User: The target is acylphosphatase from Natronosporangium hydrolyticum.

Target sequence: MGWSQVDIDRVGDLTAHLAVSGHVQGVGFRRWFARAAGALGVTGWVRNEDSGDVTALLSGDPLRVTLLVRMATAGPSKADVMQVVARPTESSPTSSFEVLDG

Starting nanobody: DVQLVESGGGLVQPGGSLRLSCAASGRTFIIYTMGWFRQAPGKEREFVVAIKRDGSTSDAVSLEGRFTISRDNAKNTVYLQINSLRPEDTAVYYCASSFILFNRDEPPANVYSYWGQGTLVTVSS

Backbone model:
């Protein structure tokens, strides 16, 4: 078993930058991801990149941010996700979750 | 944030064995992958072995299975068991962790977000 949920540090928000690679643009990824972020109370943004990646900034409760990152590994039904890279960061996003045009 | 502290390095004879430890602290629930890298004098840092949250492991084929990773979730610690030590295994060994939940290929070093300071292993001839 991996890292235990009993080790969770719930003090303070977690902010992370996320990069998703694969066949992930033109498949409804950003809208799907924004709906998931809203349901989890995660703020930030999601954007298509010229490289073909989808990127996001996520901020909120550490457990909910982690769950949202895990959801990104599956993606919406038409996506073919090959890699998800998340890096904790110091930046704070907006007060809501936004879909940005790349 | 996550902090990683390696220990267990030292001087060993060829043919010997050594176990390195890497204790993780802080927001450890965000860790998906723990890995070991090493850097010999004058060489680039190279991948040794990694373990993912689901328990699956991967290792560098060139190391011929002499390096084994394991973990103790209760202590938030991973171990590197090094067997049949050779002089070319002399290096600083680094523990690293990443917040990657999915990667079909071996994660390169640049996707690891947190690094320890390293522990020196010297194999004297």
């Amino acid at each position: 078993m991996g890292w235990s949920q009993v080790d969770i540090d719930r003090v303070g928000d977690l902010t992370a930058h996320l990069a998703v690679s694969g066949h992930v643009q033109g498949v409804g990824f950003r809208r799907w991801f924004a709906r998931a972020a809203g349901a989890l109370g995660v703020t930030g943004w999601v954007r298509n990149e010229d490289s073909g990646d989808v990127t996001a900034l996520l901020s909120g409760d550490p457990l909910r941010v982690t769950l949202l990152v895990r959801m990104a590994t599956a993606g919406p039904s038409k996506a073919d996700v090959m890699q998800v890279v998340a890096r904790p960061t110091e930046s704070s996003p907006t007060s809501s979750f936004e879909v940005l045009d790349g | 944030d996550v902090q990683l502290v390696e220990s267990g390095g030292g001087l060993v004879q060829p043919g010997g064995s050594l176990r390195l430890s890497c204790a993780a602290s802080g927001r450890t629930f965000i860790i998906y992958t723990m890995g070991w890298f090493r850097q010999a004098p004058g060489k680039e840092r190279e991948f040794v072995v990694a373990i993912k949250r689901d328990g699956s492991t991967s290792d560098a084929v060139s190391l011929e299975g002499r390096f084994t990773i394991s973990r103790d979730n209760a202590k938030n610690t991973v171990y590197l068991q090094i067997n049949s030590l050779r002089p070319e295994d002399t290096a600083v060994y680094y523990c690293a962790s990443s917040f990657i939940l999915f990667n079909r290929d071996e994660p390169p070093a640049n996707v690891y977000s947190y690094w320890g300071q390293g522990t020196l292993v010297t194999v004297s001839s």

Model: Every binding outcome here is computed from predicted structures, with nothing measured.

User: With each chain numbered sequentially, the first trial is the binder substitution V111->R. What comes of replacing this CDR3 valine, which rests against target V85?

Model: The modelled interaction gets weaker, and no reliable pose emerges. A long, charged side chain probably suits this nonpolar contact poorly.

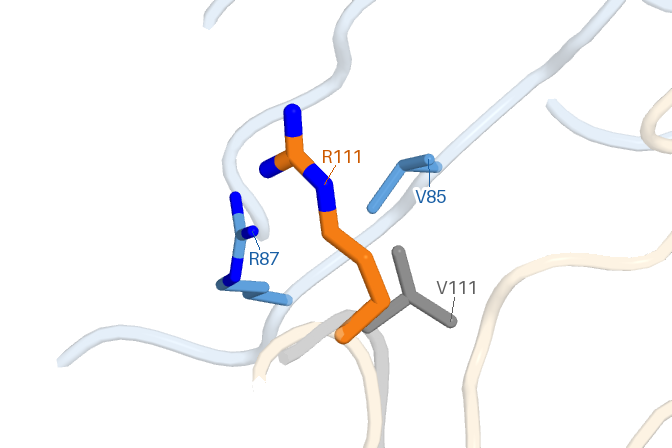
V111->R overlaid on the earlier pose near target V85 and R87, with the old side chain gray, the new one orange and target residues blue. Dashes in these pictures mark polar contacts in a single prediction; the discussion ignores those that don't recur across predictions.

User: What about F99->L + E106->R in CDR3? F99 touches target A16, A86 and P88, while E106 has no steady partner.

Model: The pair weakens the modelled interaction. The binder's placement is uncertain, so contacts cannot say which substitution matters.

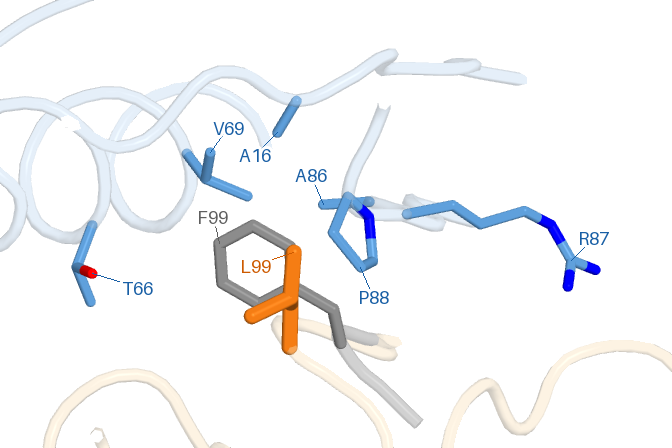
F99->L near target A16, A86 and P88.

User: And F99->L + S113->D? S113, also in CDR3, grazes target A86, R87 and P88.

Model: Again the modelled interaction is weaker, with no dependable pose. Both pairs contain leucine 99, but neither tests it alone.

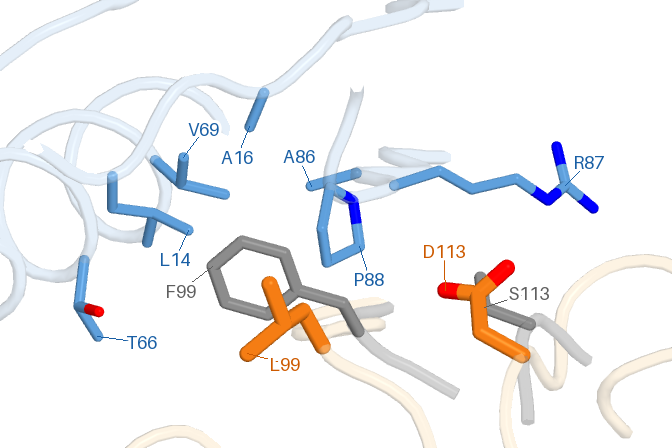
F99->L + S113->D near target A16, A86, R87 and P88.

User: Y114 in CDR3 lies against target P88. What does Y114->D do?

Model: It weakens the modelled interaction and leaves the pose unresolved. Aspartate likely cannot replace an aromatic ring lying against proline.

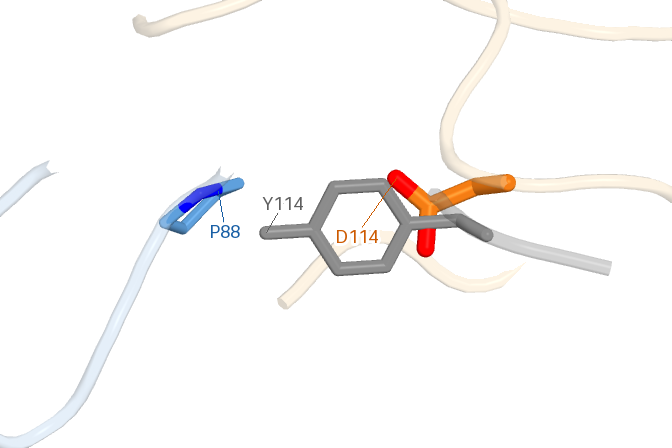
Y114->D beside target P88.

User: Next is F99->L + I100->S + N103->V. Alongside F99's contacts, I100 brushes target V84 and V85, and N103 touches and hydrogen-bonds to target Q83.

Model: The modelled interaction gets much stronger, making this the best design so far. In a shifted pose, L99 touches target A86 and P88, while S100 meets target V85 and hydrogen-bonds to the A86 backbone. V103 sits against target V81 and M82, pairing backbones with the latter. Binder I31 moves from target W3 to P62 and T66. A better fit along the target strand may explain the gain, though no single substitution can be credited.

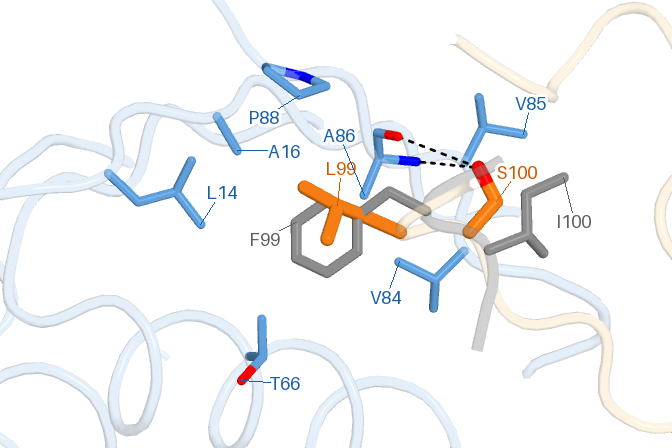
F99->L + I100->S near target V84, V85, A86 and P88.

User: From that design, what about G26->Y + L99->F + F102->S? G26 in CDR1 has no steady contact, L99 touches target A86 and P88, and F102 touches target Q83 and V85.

Model: The result is a much weaker modelled interaction, without a trustworthy pose. Crowding at 99 or lost packing at 102 could contribute.

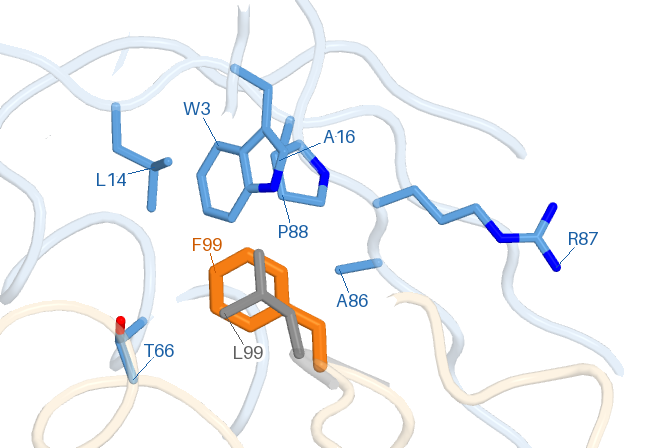
L99->F near target L14, A86 and P88.

User: How does I31->Q + S113->D fare? I31 in CDR1 contacts target helix residues P62 and T66, and S113 still skims target A86 through P88.

Model: The modelled interaction weakens sharply, and the binder cannot be placed reliably. Glutamine may spoil a nonpolar contact, though aspartate 113 has now appeared in two losing variants.

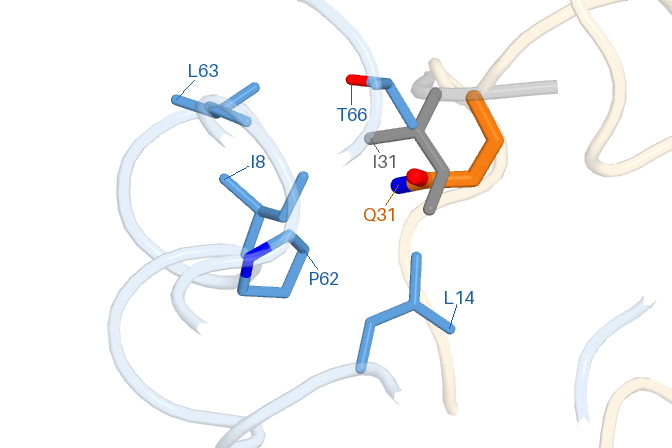
I31->Q overlaid on the earlier pose near target P62, L63 and T66.

User: Consider S100->D + F102->Y. S100 bonds to the target's A86 backbone, F102 touches target Q83, and both meet target V85.

Model: This makes the modelled interaction much weaker, with no clear pose. Perhaps a charge fits poorly so near the strand, but the tyrosine's effect cannot be separated.

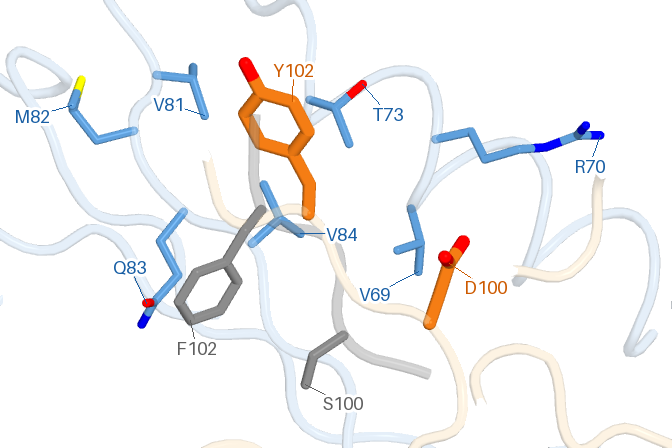
S100->D + F102->Y near target M82, Q83 and V84.

User: N110 in CDR3 hydrogen-bonds through its backbone to target R87. What happens with N110->D alone?

Model: The modelled interaction becomes much weaker. That bond survives, but the pose shifts: binder V103 loses target V81, and binder R27 gains target V11. These changes hardly explain so large a loss, but an acid near an arginine is evidently no guarantee of a gain.

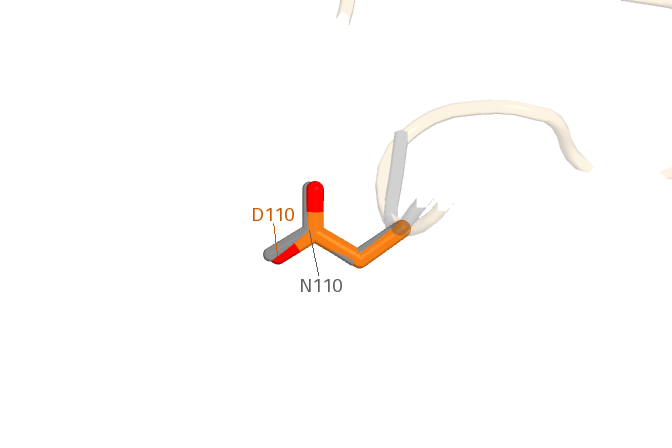
N110->D, with no target residue close enough to draw.

User: What about Y32->L + N110->H + S113->H? Y32 in CDR1 and S113 both graze target P88, and N110 has its backbone bond to target R87.

Model: Together they greatly weaken the modelled interaction. In an altered pose, L32 meets target T66, V69 and R70, and H113 bonds to the target's A86 backbone. However, H110 has no steady contact and binder I31 leaves the helix, losses that may outweigh the additions.

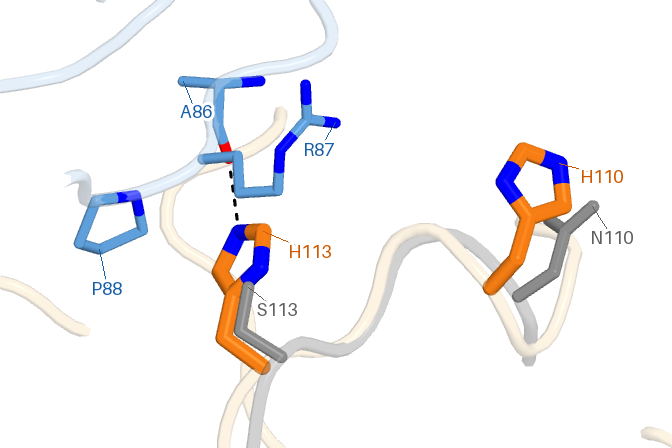
N110->H + S113->H near target A86, R87 and P88.

User: And R53->H + S100->N + L101->F? R53 in CDR2 hydrogen-bonds to target T66, and S100 to target A86. L101 touches target V69, R70 and T73 and pairs backbones with V84.

Model: The modelled interaction is far weaker and the pose undetermined. Larger residues at 100 and 101 may not fit where the target's helix meets its strand.

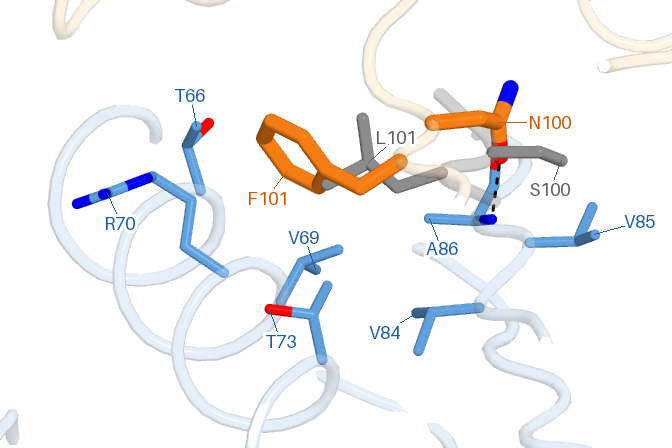
S100->N + L101->F near target V69, R70, T73, V84 and A86.

User: What does K52->D + R53->N do in CDR2? K52 has no steady partner, and R53 bonds to target T66.

Model: It strengthens the modelled interaction, and both substitutions carry forward. D52 forms a salt bridge with target R70, and N53 hydrogen-bonds to the same arginine. As the pose shifts, binder I30 gains target L63 and binder L99 gains target L14, although binder L101 loses its backbone pairing. Replacing two positive side chains with an acid and an amide plausibly suits the positive R70.

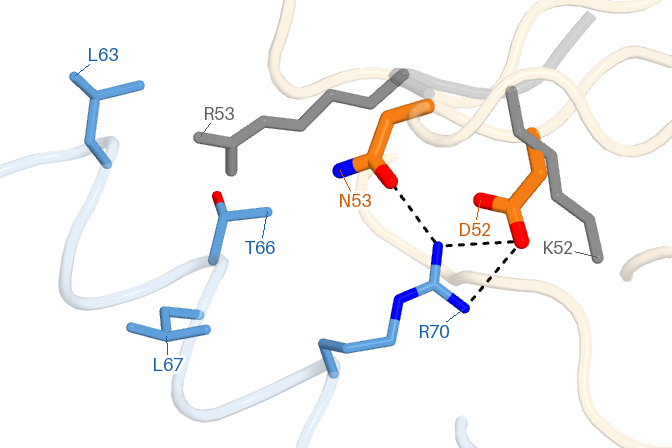
K52->D + R53->N near target T66 and R70.

User: Next is T28->Q + S113->R. T28 in CDR1 lacks a steady contact, and S113 now rests on target P88.

Model: The modelled interaction is essentially unchanged, so neither is kept. Q28 reaches target L63 and R113 stays on target P88, apparently for no net benefit.

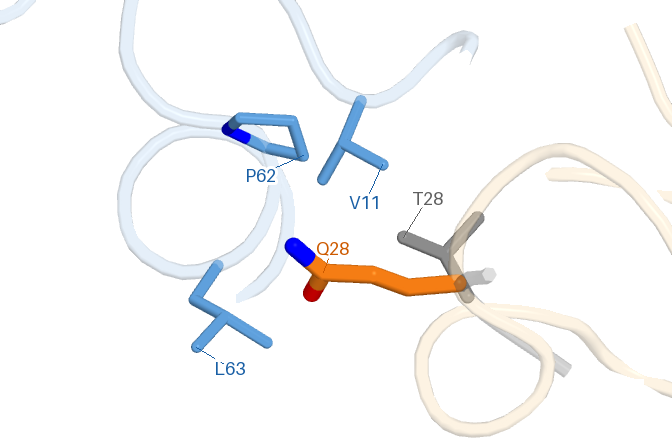
T28->Q near target V11, P62 and L63.

User: R104 in CDR3 forms a salt bridge with target D80 and touches target M82. What about R104->K?

Model: The modelled interaction gets much weaker. Lysine keeps the M82 contact but loses the salt bridge, and contacts regained by binder S100 and L101 do not compensate. Arginine's reach and broad hydrogen-bonding group probably matter beyond its charge.

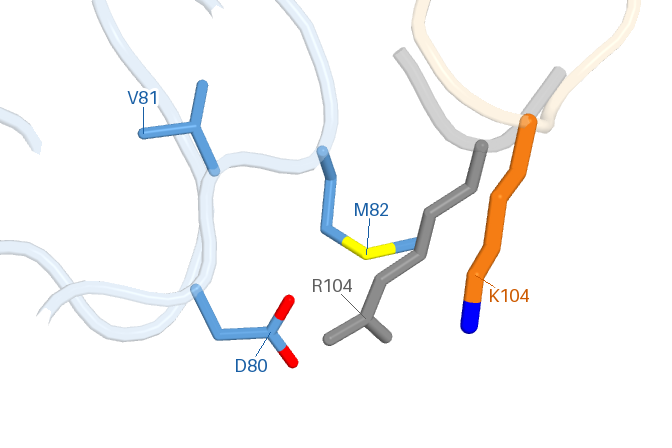
R104->K near target D80, V81 and M82.

User: V111 still lies against target V85. How does V111->A fare?

Model: A stronger modelled interaction makes this the best design so far. A111 still touches target V85, and binder S100 and P108 now do too. The smaller side chain may let the loop settle closer, which also fits the earlier loss with bulky arginine.

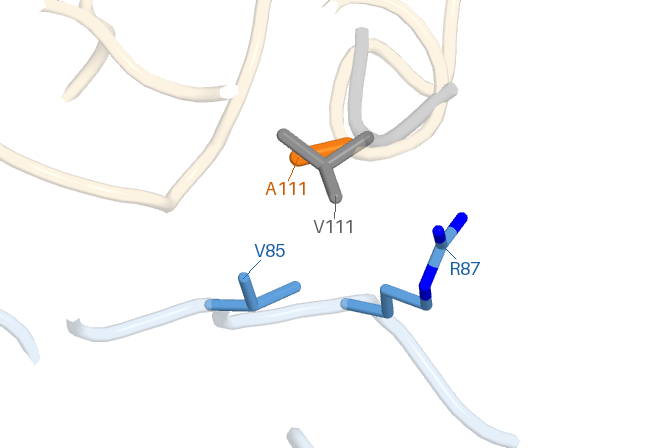
V111->A near target V85 and R87.

User: What follows from L101->I + F102->I? L101 contacts target V69 and R70, while F102 now only brushes target R70 and T73.

Model: The modelled interaction weakens greatly. I101 adds target T73 and a backbone bond to V84, and I102 meets target Q83. Elsewhere, binder R27, I30 and L99 lose their contacts with target G12, L63 and R87, respectively. The local gains may come at the expense of the wider fit.

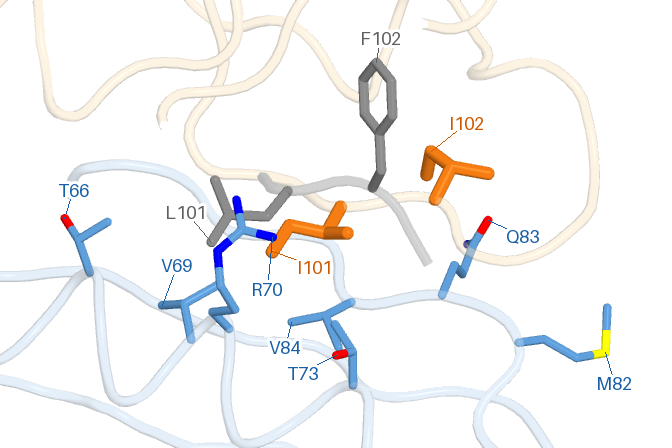
L101->I + F102->I near target V69, R70, T73, Q83 and V84.

User: And P108->L + N110->F + S113->F, all in CDR3? P108 touches target Q83 and V85, N110 bonds to target R87, and S113 touches target P88.

Model: Here the modelled interaction is much weaker. F110 keeps the backbone bond and F113 lies against target R87 and P88, but L108 has no steady contact, and binder I30 and I31 lose helix contacts. Proline's packing and rigidity may be missed, though it is not tested alone.

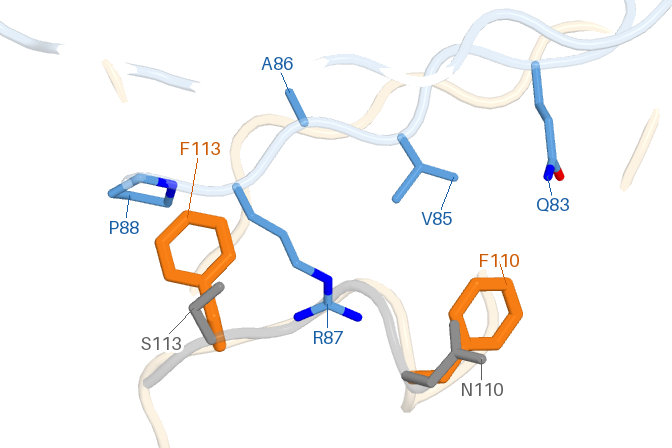
N110->F + S113->F near target A86, R87 and P88.

User: What about L99->D + R104->K + S113->G? L99 touches target L14 and A86 through P88, R104 engages target D80 and M82, and S113 meets target P88.

Model: The modelled interaction comes out far weaker, with no credible pose. A charge in a largely nonpolar patch is probably costly, and lysine 104 is already unfavorable alone.

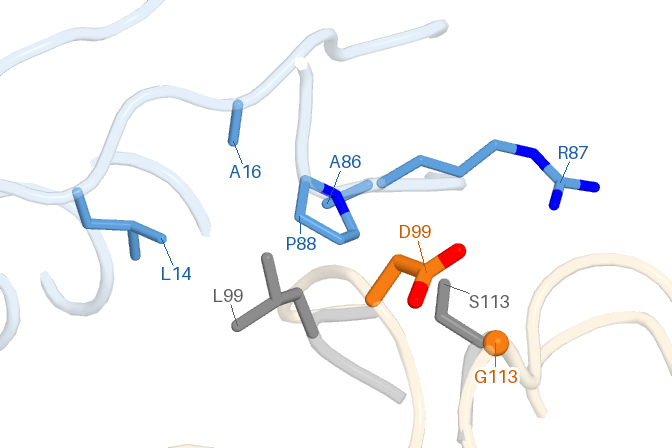
L99->D + S113->G overlaid on the earlier pose near target L14, A86, R87 and P88.

User: How about N53->S + F102->G? N53 hydrogen-bonds to target R70, and F102 lightly touches target R70 and T73.

Model: They leave the modelled interaction much weaker. S53 keeps the bond, and G102 grazes target M82 and Q83. Binder L101 and V103 gain backbone bonds, but V103 loses packing against target Q83 and V84. Glycine might loosen the loop, though the contacts do not settle the cause.

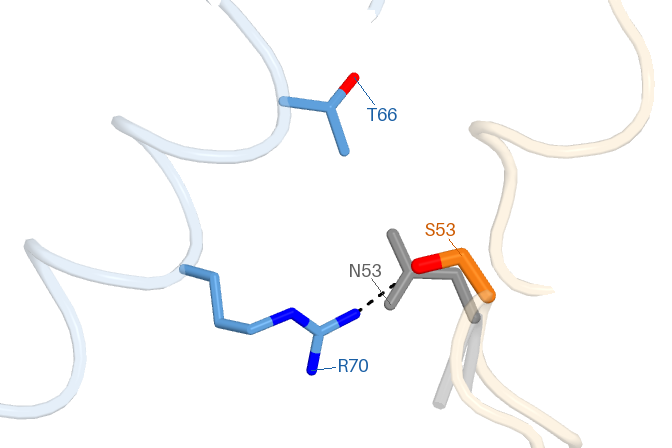
N53->S near target T66 and R70.

User: Which design is best overall, and what does this target want from a binder?

Model: The best carries K52->D + R53->N + F99->L + I100->S + N103->V + V111->A, and its modelled interaction is much stronger than the starting nanobody's.

Final sequence: DVQLVESGGGLVQPGGSLRLSCAASGRTFIIYTMGWFRQAPGKEREFVVAIDNDGSTSDAVSLEGRFTISRDNAKNTVYLQINSLRPEDTAVYYCASSLSLFVRDEPPANAYSYWGQGTLVTVSS

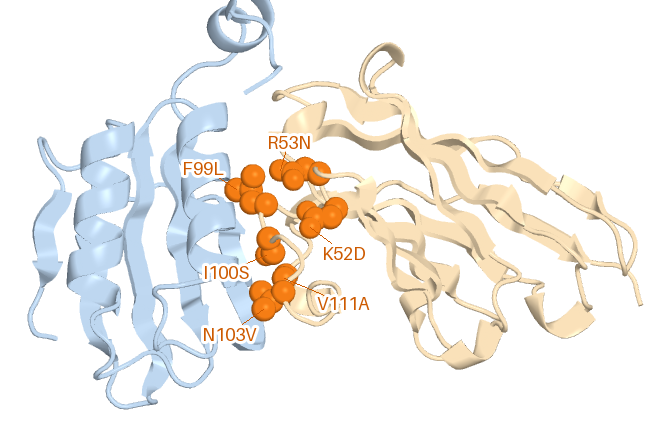
The final complex, with the target pale blue, the binder pale orange and side chains that differ from the start as orange spheres.

The predictions favor a CDR3 fitted closely along target V81 to P88. That means aliphatic side chains at binder positions 99 and 103, small ones at 100 and 111, proline at 108, asparagine at 110 and an aromatic ring at 114. Binder L101, I30 and I31 supply nonpolar packing on the neighboring helix, while binder R27 bonds to the backbone of target G12 and D13.

They also favor specific charge partners: arginine at binder 104 for target D80, and binder D52, N53 and D54 around target R70. The evidence is most direct at 104, 110, 111 and 114, each changed alone, while the rest comes from grouped substitutions or contacts.

The predictions argue against lysine at 104, aspartate at 110 or 114, and arginine at 111. Less certainly, they discourage acids at 99 or 100 and replacing L101 or F102, even when the replacement adds local contacts.